# Mutating a nanobody against a Chloroflexota nucleotidyltransferase domain-containing protein

The target, a nucleotidyltransferase domain-containing protein from Chloroflexota: MATEKELVALKTRLSPQERRALQEFVAYLHKATLGAVERVALFGSKARGDSERDSDIDVLVILKEEDRQVRREILRRAARLSLEYDVLLSPRVIGRKRWEELQGFSLYQNVQREAVDLSAETIGI

The starting nanobody, numbered sequentially rather than by an antibody scheme: QVQLVESGGGLVQAGGSLRLSCAASGAISSLLVVTWFRQAPGKEREFVAAVLLSEPGTTYLPSVKGRFTISRDNAKNTVYLQMSSLKPEDTAVYYCGGGKTFRARRVENIDYWGQGTQVTVSS

This is the structural model for those sequences.
Amino acid sequence: MATEKELVALKTRLSPQERRALQEFVAYLHKATLGAVERVALFGSKARGDSERDSDIDVLVILKEEDRQVRREILRRAARLSLEYDVLLSPRVIGRKRWEELQGFSLYQNVQREAVDLSAETIGI
Amino acid sequence: QVQLVESGGGLVQAGGSLRLSCAASGAISSLLVVTWFRQAPGKEREFVAAVLLSEPGTTYLPSVKGRFTISRDNAKNTVYLQMSSLKPEDTAVYYCGGGKTFRARRVENIDYWGQGTQVTVSS
Repeated sequence: MATEKELVALKTRLSPQERRALQEFVAYLHKATLGAVERVALFGSKARGDSERDSDIDVLVILKEEDRQVRREILRRAARLSLEYDVLLSPRVIGRKRWEELQGFSLYQNVQREAVDLSAETIGI
Repeated sequence: QVQLVESGGGLVQAGGSLRLSCAASGAISSLLVVTWFRQAPGKEREFVAAVLLSEPGTTYLPSVKGRFTISRDNAKNTVYLQMSSLKPEDTAVYYCGGGKTFRARRVENIDYWGQGTQVTVSS
């Protein structure tokens, strides 16, 4: 879970439109996917604090099980929100089993070091 | 290559309606968004409305929301802008643009442009 310090820092790194889009996306992921989502985390330059203007909002989404339809719905929601708020939500949707198979690779290691875990309440920043 | 051709502009009285069309041809499968912009004399191009091509999703400039409706007909590869309750301040050249990114509300992110169609709203 994100700490208060992490949430304050995140607020300064995201524009108002980016915060609103991320808030809606995270709420969708936790509520509308019928419990399919195990973990949601911000990673990449927005999480590290070294982002350029207009950089992507990289969101890790771990599903309890691989599900092509759920993945597709998540990607469609991100596209709609990106258009609505003029931002670029970039979800990475991976099943838990496949995510665990990535433990030796840089993506997994980078997320472990830098990711900010998100809940519906914490994104209310 | 993508070609975009606008049509449907013209002269209309205030309070009237027009429907603009943006017909797309060529390698259109690469487009994610079609966006209407407008440009009044001496002004920069201004975002008006956008539609996602592969899933539901539209967005509008606040001052046209409720008066303009963007839609698409995938069978005809055409995007429409239905304009109603037109005002003199809607007078502009209207351009459709095709984008390969969802951030296609910005002029700099448009990959293909039409030549534009004039809309003139008289008082």

All structures and outcomes here are computed predictions, untested by experiment.

## V to L at position 33, T to M at 58, R to Y at 106

Binder V33 rests against target L83, which T58 grazes, and R106 forms salt bridges with target D54 and D86. Keep these mutations or toss them?

Toss; predicted binding worsens sharply. No reliable pose emerges to show which mutation is responsible.

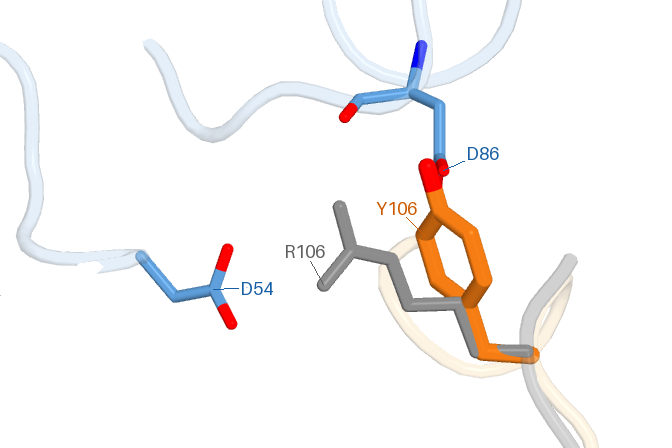
R (gray) to Y (orange) at position 106, overlaid on the earlier pose, with target D54 and D86 (blue). In every panel, a dashed line is a polar contact in that particular model; the discussion ignores those that don't recur across predictions.

## P to L at position 56, R to I at 105

Binder P56 brushes target R80, while R105 lies against target D86 and hydrogen-bonds to the E84 backbone. Is this candidate a stronger binder?

No, it is predicted to be far weaker, with no settled placement. Losing a positive charge beside acidic residues may contribute.

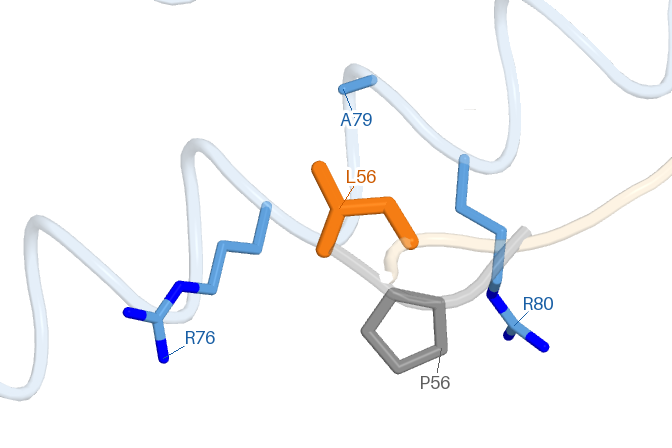
P to L at position 56, overlaid on the earlier pose, with target R76, A79 and R80.

## T to H at position 101, F to Y at 102

Binder T101 has no steady contact, and F102 touches target A79 and S82. Say we mutate both: gain, loss, or no real change?

A predicted gain, making this the best design so far, the incumbent. H101 reaches target L88 and Y102 retains A79, although the S82 contact and binder V33's contact with L83 lapse. Histidine's ring may help by covering exposed leucine, but neither mutation is tested alone.

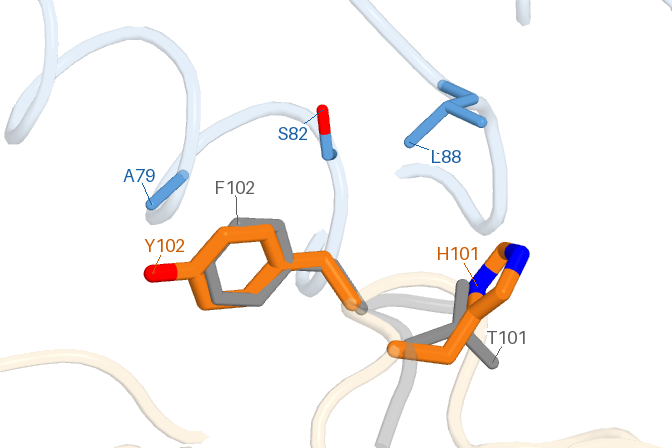
T to H at position 101 and F to Y at 102, with target A79, S82 and L88.

## R to M at position 103, R to P at 105, R to K at 106

Together these CDR3 arginines engage target E18, D54, E84, D86 and V87. Keep their replacements or toss them?

Toss; modelled binding falls steeply, and the pose becomes uncertain. Removing two positive charges probably suits this acidic patch poorly, and proline may distort the loop.

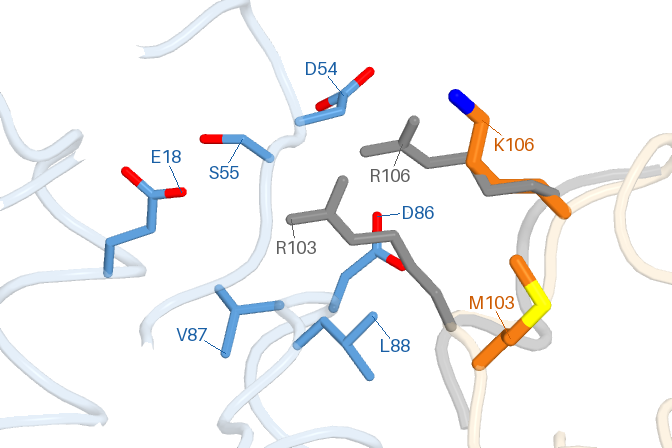
R to M at position 103 and R to K at 106, overlaid on the earlier pose, with target E18, D54 and D86.

## T to H at position 59

Binder T59, in CDR2, sits against L83 on a target helix. Does the histidine candidate bind more strongly?

No, it is predicted to be weaker. H59 still touches L83, and binder R105 gains contacts there, so the contacts do not explain the decline.

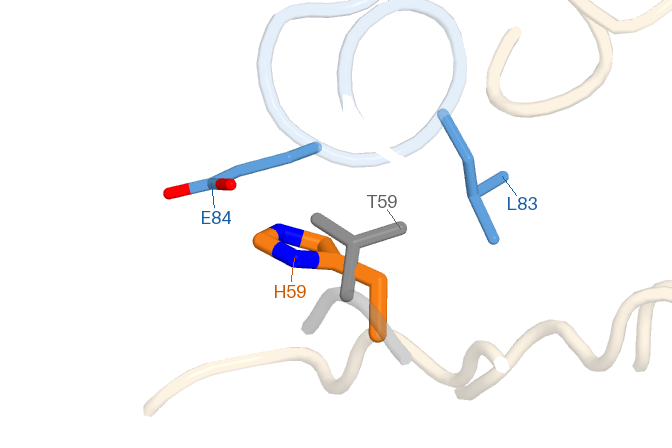
T to H at position 59, with target L83 and E84.

## R to N at position 103

Binder R103 forms salt bridges with target E18 and D54, hydrogen-bonds to the D86 backbone and touches V87. Say asparagine replaces it: gain, loss, or no real change?

A large predicted loss, with no dependable pose. Short, neutral asparagine presumably lacks the reach and charge to engage these acidic residues.

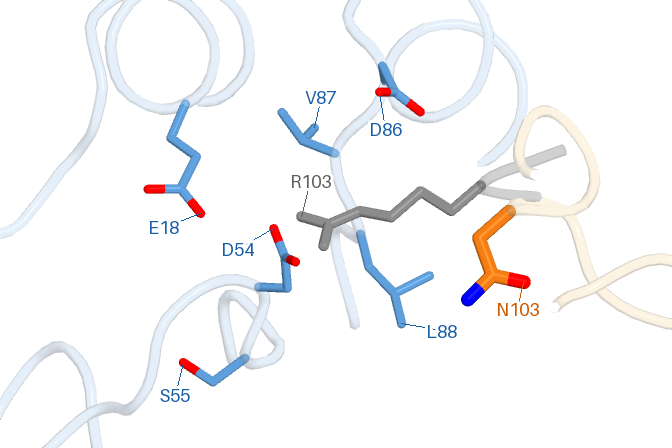
R to N at position 103, overlaid on the earlier pose, with target E18, D54, D86 and V87.

## R to N at position 105

Binder R105 meets target D86 and the backbone of E84. Asparagine here: keep or toss?

Toss; binding is expected to be much worse, and the binder cannot be placed reliably. A long, positive side chain seems to suit this acidic spot even without a salt bridge.

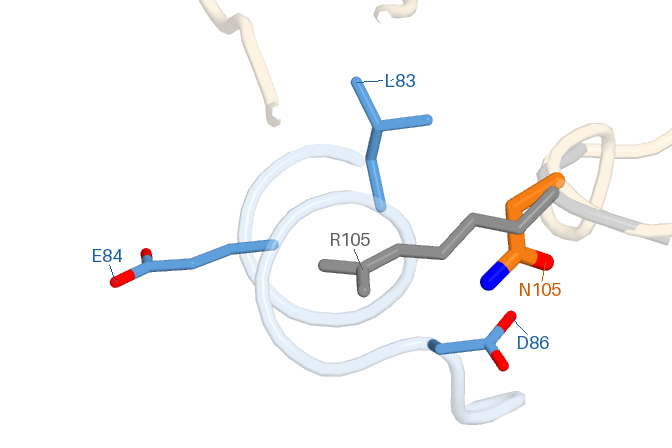
R to N at position 105, overlaid on the earlier pose, with target L83, E84 and D86.

## P to T at position 56, G to L at 57, Y to K at 102

Binder P56 and G57 skim target R80, G57 also grazes L83, and Y102 covers target A79. Is this candidate a stronger binder?

No, it is modelled as far weaker, without a convincing pose. Leucine may crowd the helix, or lysine may substitute poorly for an aromatic ring.

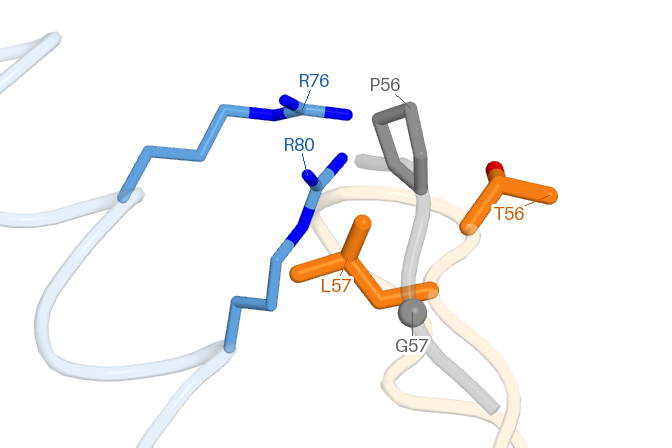
P to T at position 56 and G to L at 57, with target R76 and R80.

## E to A at position 55

Binder E55, in CDR2, leans on R76 of the target helix. Say we trim it to alanine: gain, loss, or no real change?

A predicted gain, and a new incumbent. A55 still touches R76, binder S54 gains a backbone hydrogen bond to that residue, and Y102 now meets target S82. The smaller side chain may let the loop settle against the helix.

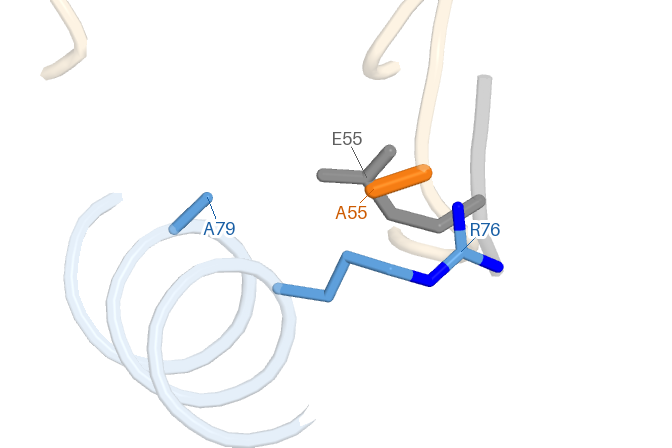
E to A at position 55, with target R76 and A79.

## A to P at position 50, R to K at 106

Binder A50 touches target L83, and R106 pairs with target D54 and D86. Keep this pair of mutations or toss it?

Toss; computed binding drops heavily, leaving no trustworthy pose. Lysine preserves the charge, so proline disrupting the binder's strand is a plausible but unproven cause.

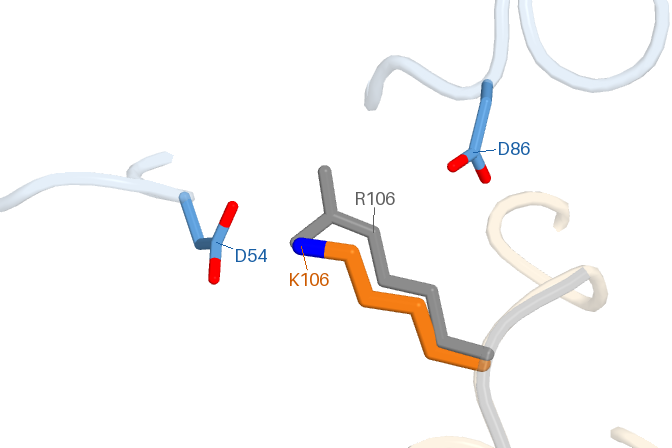
R to K at position 106, with target D54 and D86.

## A to I at position 50, T to F at 59, H to A at 101

Binder A50 and T59 both contact target L83, while H101 meets target L88. Does this candidate bind more tightly?

No, it is predicted to be much weaker, its placement unresolved. Two bulkier residues may overcrowd L83, and alanine may fall short of L88.

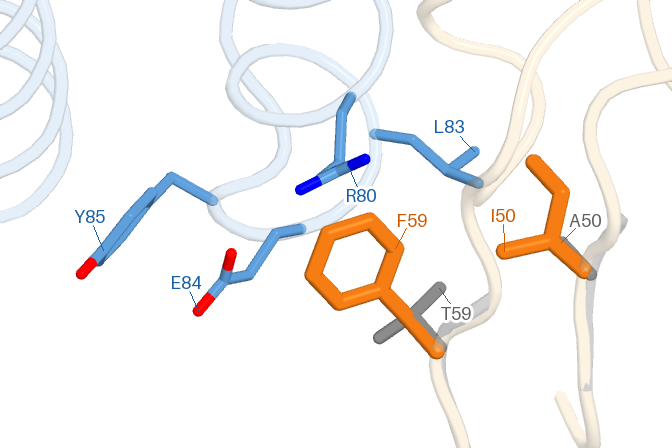
A to I at position 50 and T to F at 59, overlaid on the earlier pose, with target R80, L83 and E84.

## S to H at position 54, P to A at 56, R to Y at 106

Binder S54 makes a backbone hydrogen bond to target R76, P56 brushes target R76 and R80, and R106 forms salt bridges with target D54 and D86. Say all three change: gain, loss, or no real difference?

A predicted gain, so this becomes the incumbent. H54 keeps the backbone bond, A56 grazes R80, and Y106 lies against D86 and hydrogen-bonds to it. Tyrosine apparently can stand in for the salt bridges, though no single mutation can be credited. The first candidate also carries Y106, so its companions seem to matter.

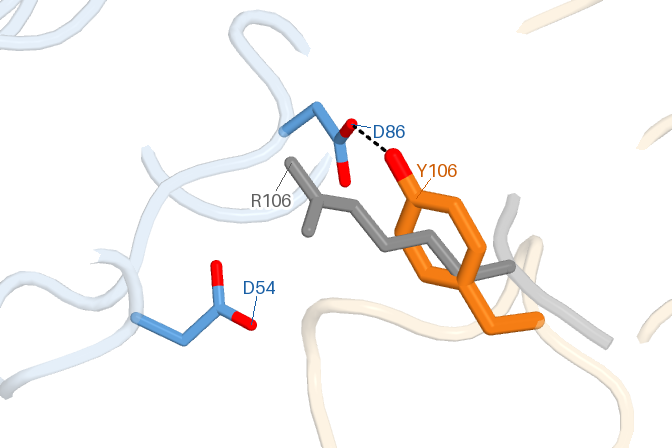
R to Y at position 106, with target D54 and D86.

## A to F at position 55

Binder A55 nestles against target R76. Phenylalanine here: keep or toss?

Toss; predicted binding is far worse, with no clear pose. Alanine outperforms both glutamate and phenylalanine, suggesting that room is limited.

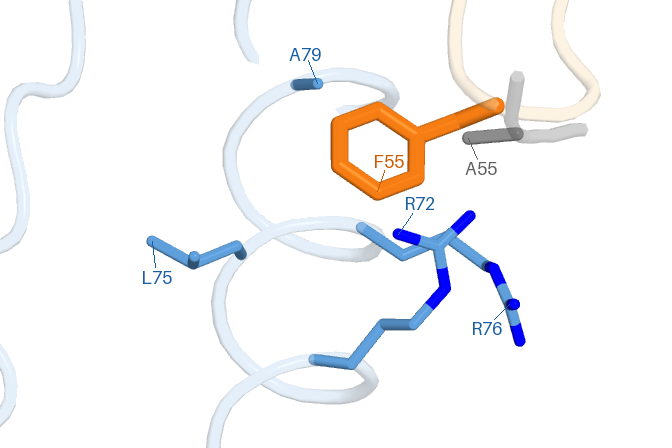
A to F at position 55, with target R72, L75, R76 and A79.

## R to I at position 105

In the incumbent, R105 simply rests against target D86. Is the isoleucine candidate a stronger binder?

No, it is expected to be far weaker, and its pose is unreliable. A branched, nonpolar side chain is probably a poor neighbor for aspartate.

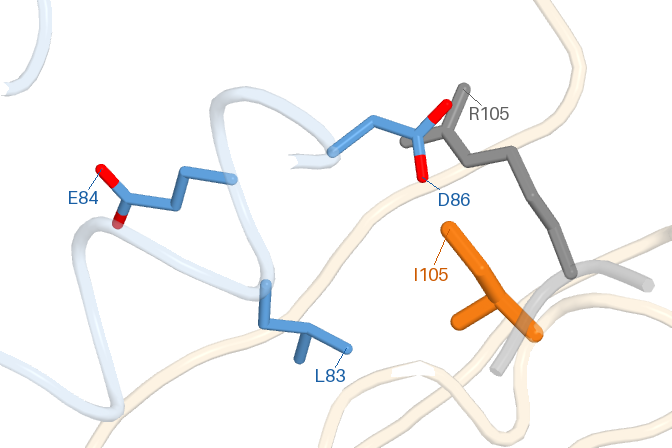
R to I at position 105, overlaid on the earlier pose, with target L83, E84 and D86.

## L to I at position 52, Y to F at 102, R to S at 105

Binder L52 spans target A79, R80 and L83, Y102 covers target A79 and S82, and R105 meets target D86. Say we swap all three: gain, loss, or no real change?

A large computed loss, with no secure placement. Losing R105 could suffice, given the single mutations there, so the two conservative swaps cannot be judged.

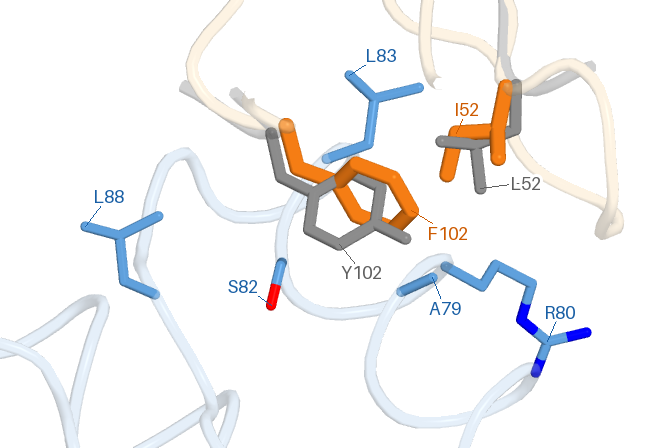
L to I at position 52 and Y to F at 102, overlaid on the earlier pose, with target A79, R80, S82 and L83.

## G to L at position 57, R to H at 103

Binder G57 skims target R80 and L83, while R103 now pairs with target D54 and D86 and touches V87 and L88. Keep these mutations or toss them?

Toss; modelled binding deteriorates greatly, and the pose is in doubt. Shorter, mostly neutral histidine probably cannot sustain the salt bridges, and leucine may add crowding.

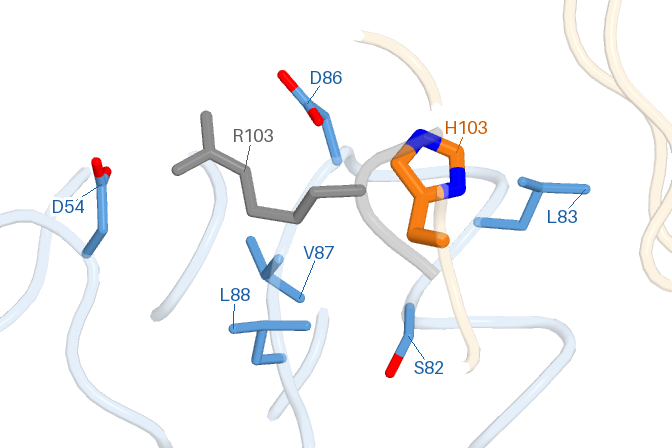
R to H at position 103, overlaid on the earlier pose, with target D54, D86, V87 and L88.

## L to F at position 52, R to L at 105

Binder L52 lies across target A79, R80 and L83, and R105 adjoins target D86. Does this candidate bind more strongly?

No, it is predicted to be much weaker, lacking a credible pose. The missing arginine is again a likely cause, which obscures phenylalanine's effect.

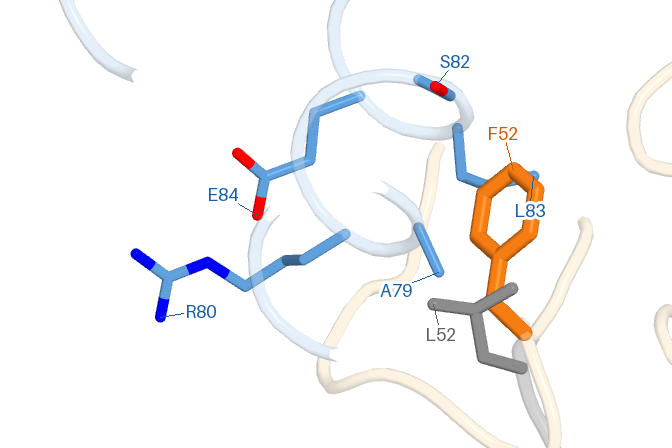
L to F at position 52, overlaid on the earlier pose, with target A79, R80 and L83.

## The design and its target

The best design carries H54, A55, A56, H101, Y102 and Y106, and is predicted to bind far better than the starting nanobody.

Its sequence: QVQLVESGGGLVQAGGSLRLSCAASGAISSLLVVTWFRQAPGKEREFVAAVLLHAAGTTYLPSVKGRFTISRDNAKNTVYLQMSSLKPEDTAVYYCGGGKHYRARYVENIDYWGQGTQVTVSS

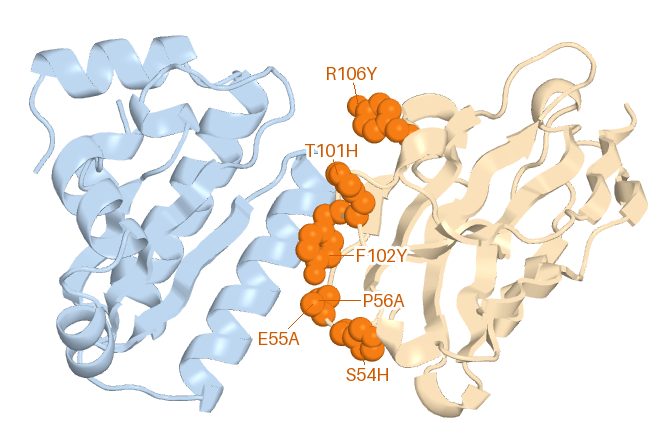
The final complex, with the target pale blue, the binder pale orange and the mutated side chains as orange spheres.

Against the target's acidic loop residues D54 and D86, the predictions favor long, positive arginines at binder positions 103 and 105. Every candidate replacing either fares far worse. Position 106 can trade its charge for a hydrogen-bonding tyrosine, at least alongside H54 and A56. Histidine at 101 and tyrosine at 102 are favored as a pair, covering target L88, A79 and S82.

Along the target helix from R76 to L83, the predictions favor a compact CDR2, with alanine at 55 and threonine over histidine at 59. Binder A50, L52 and G57 are reasonable to retain, although they are only mutated in combinations. The changes to avoid are added bulk at 55 or 59 and, above all, the loss of R103 or R105.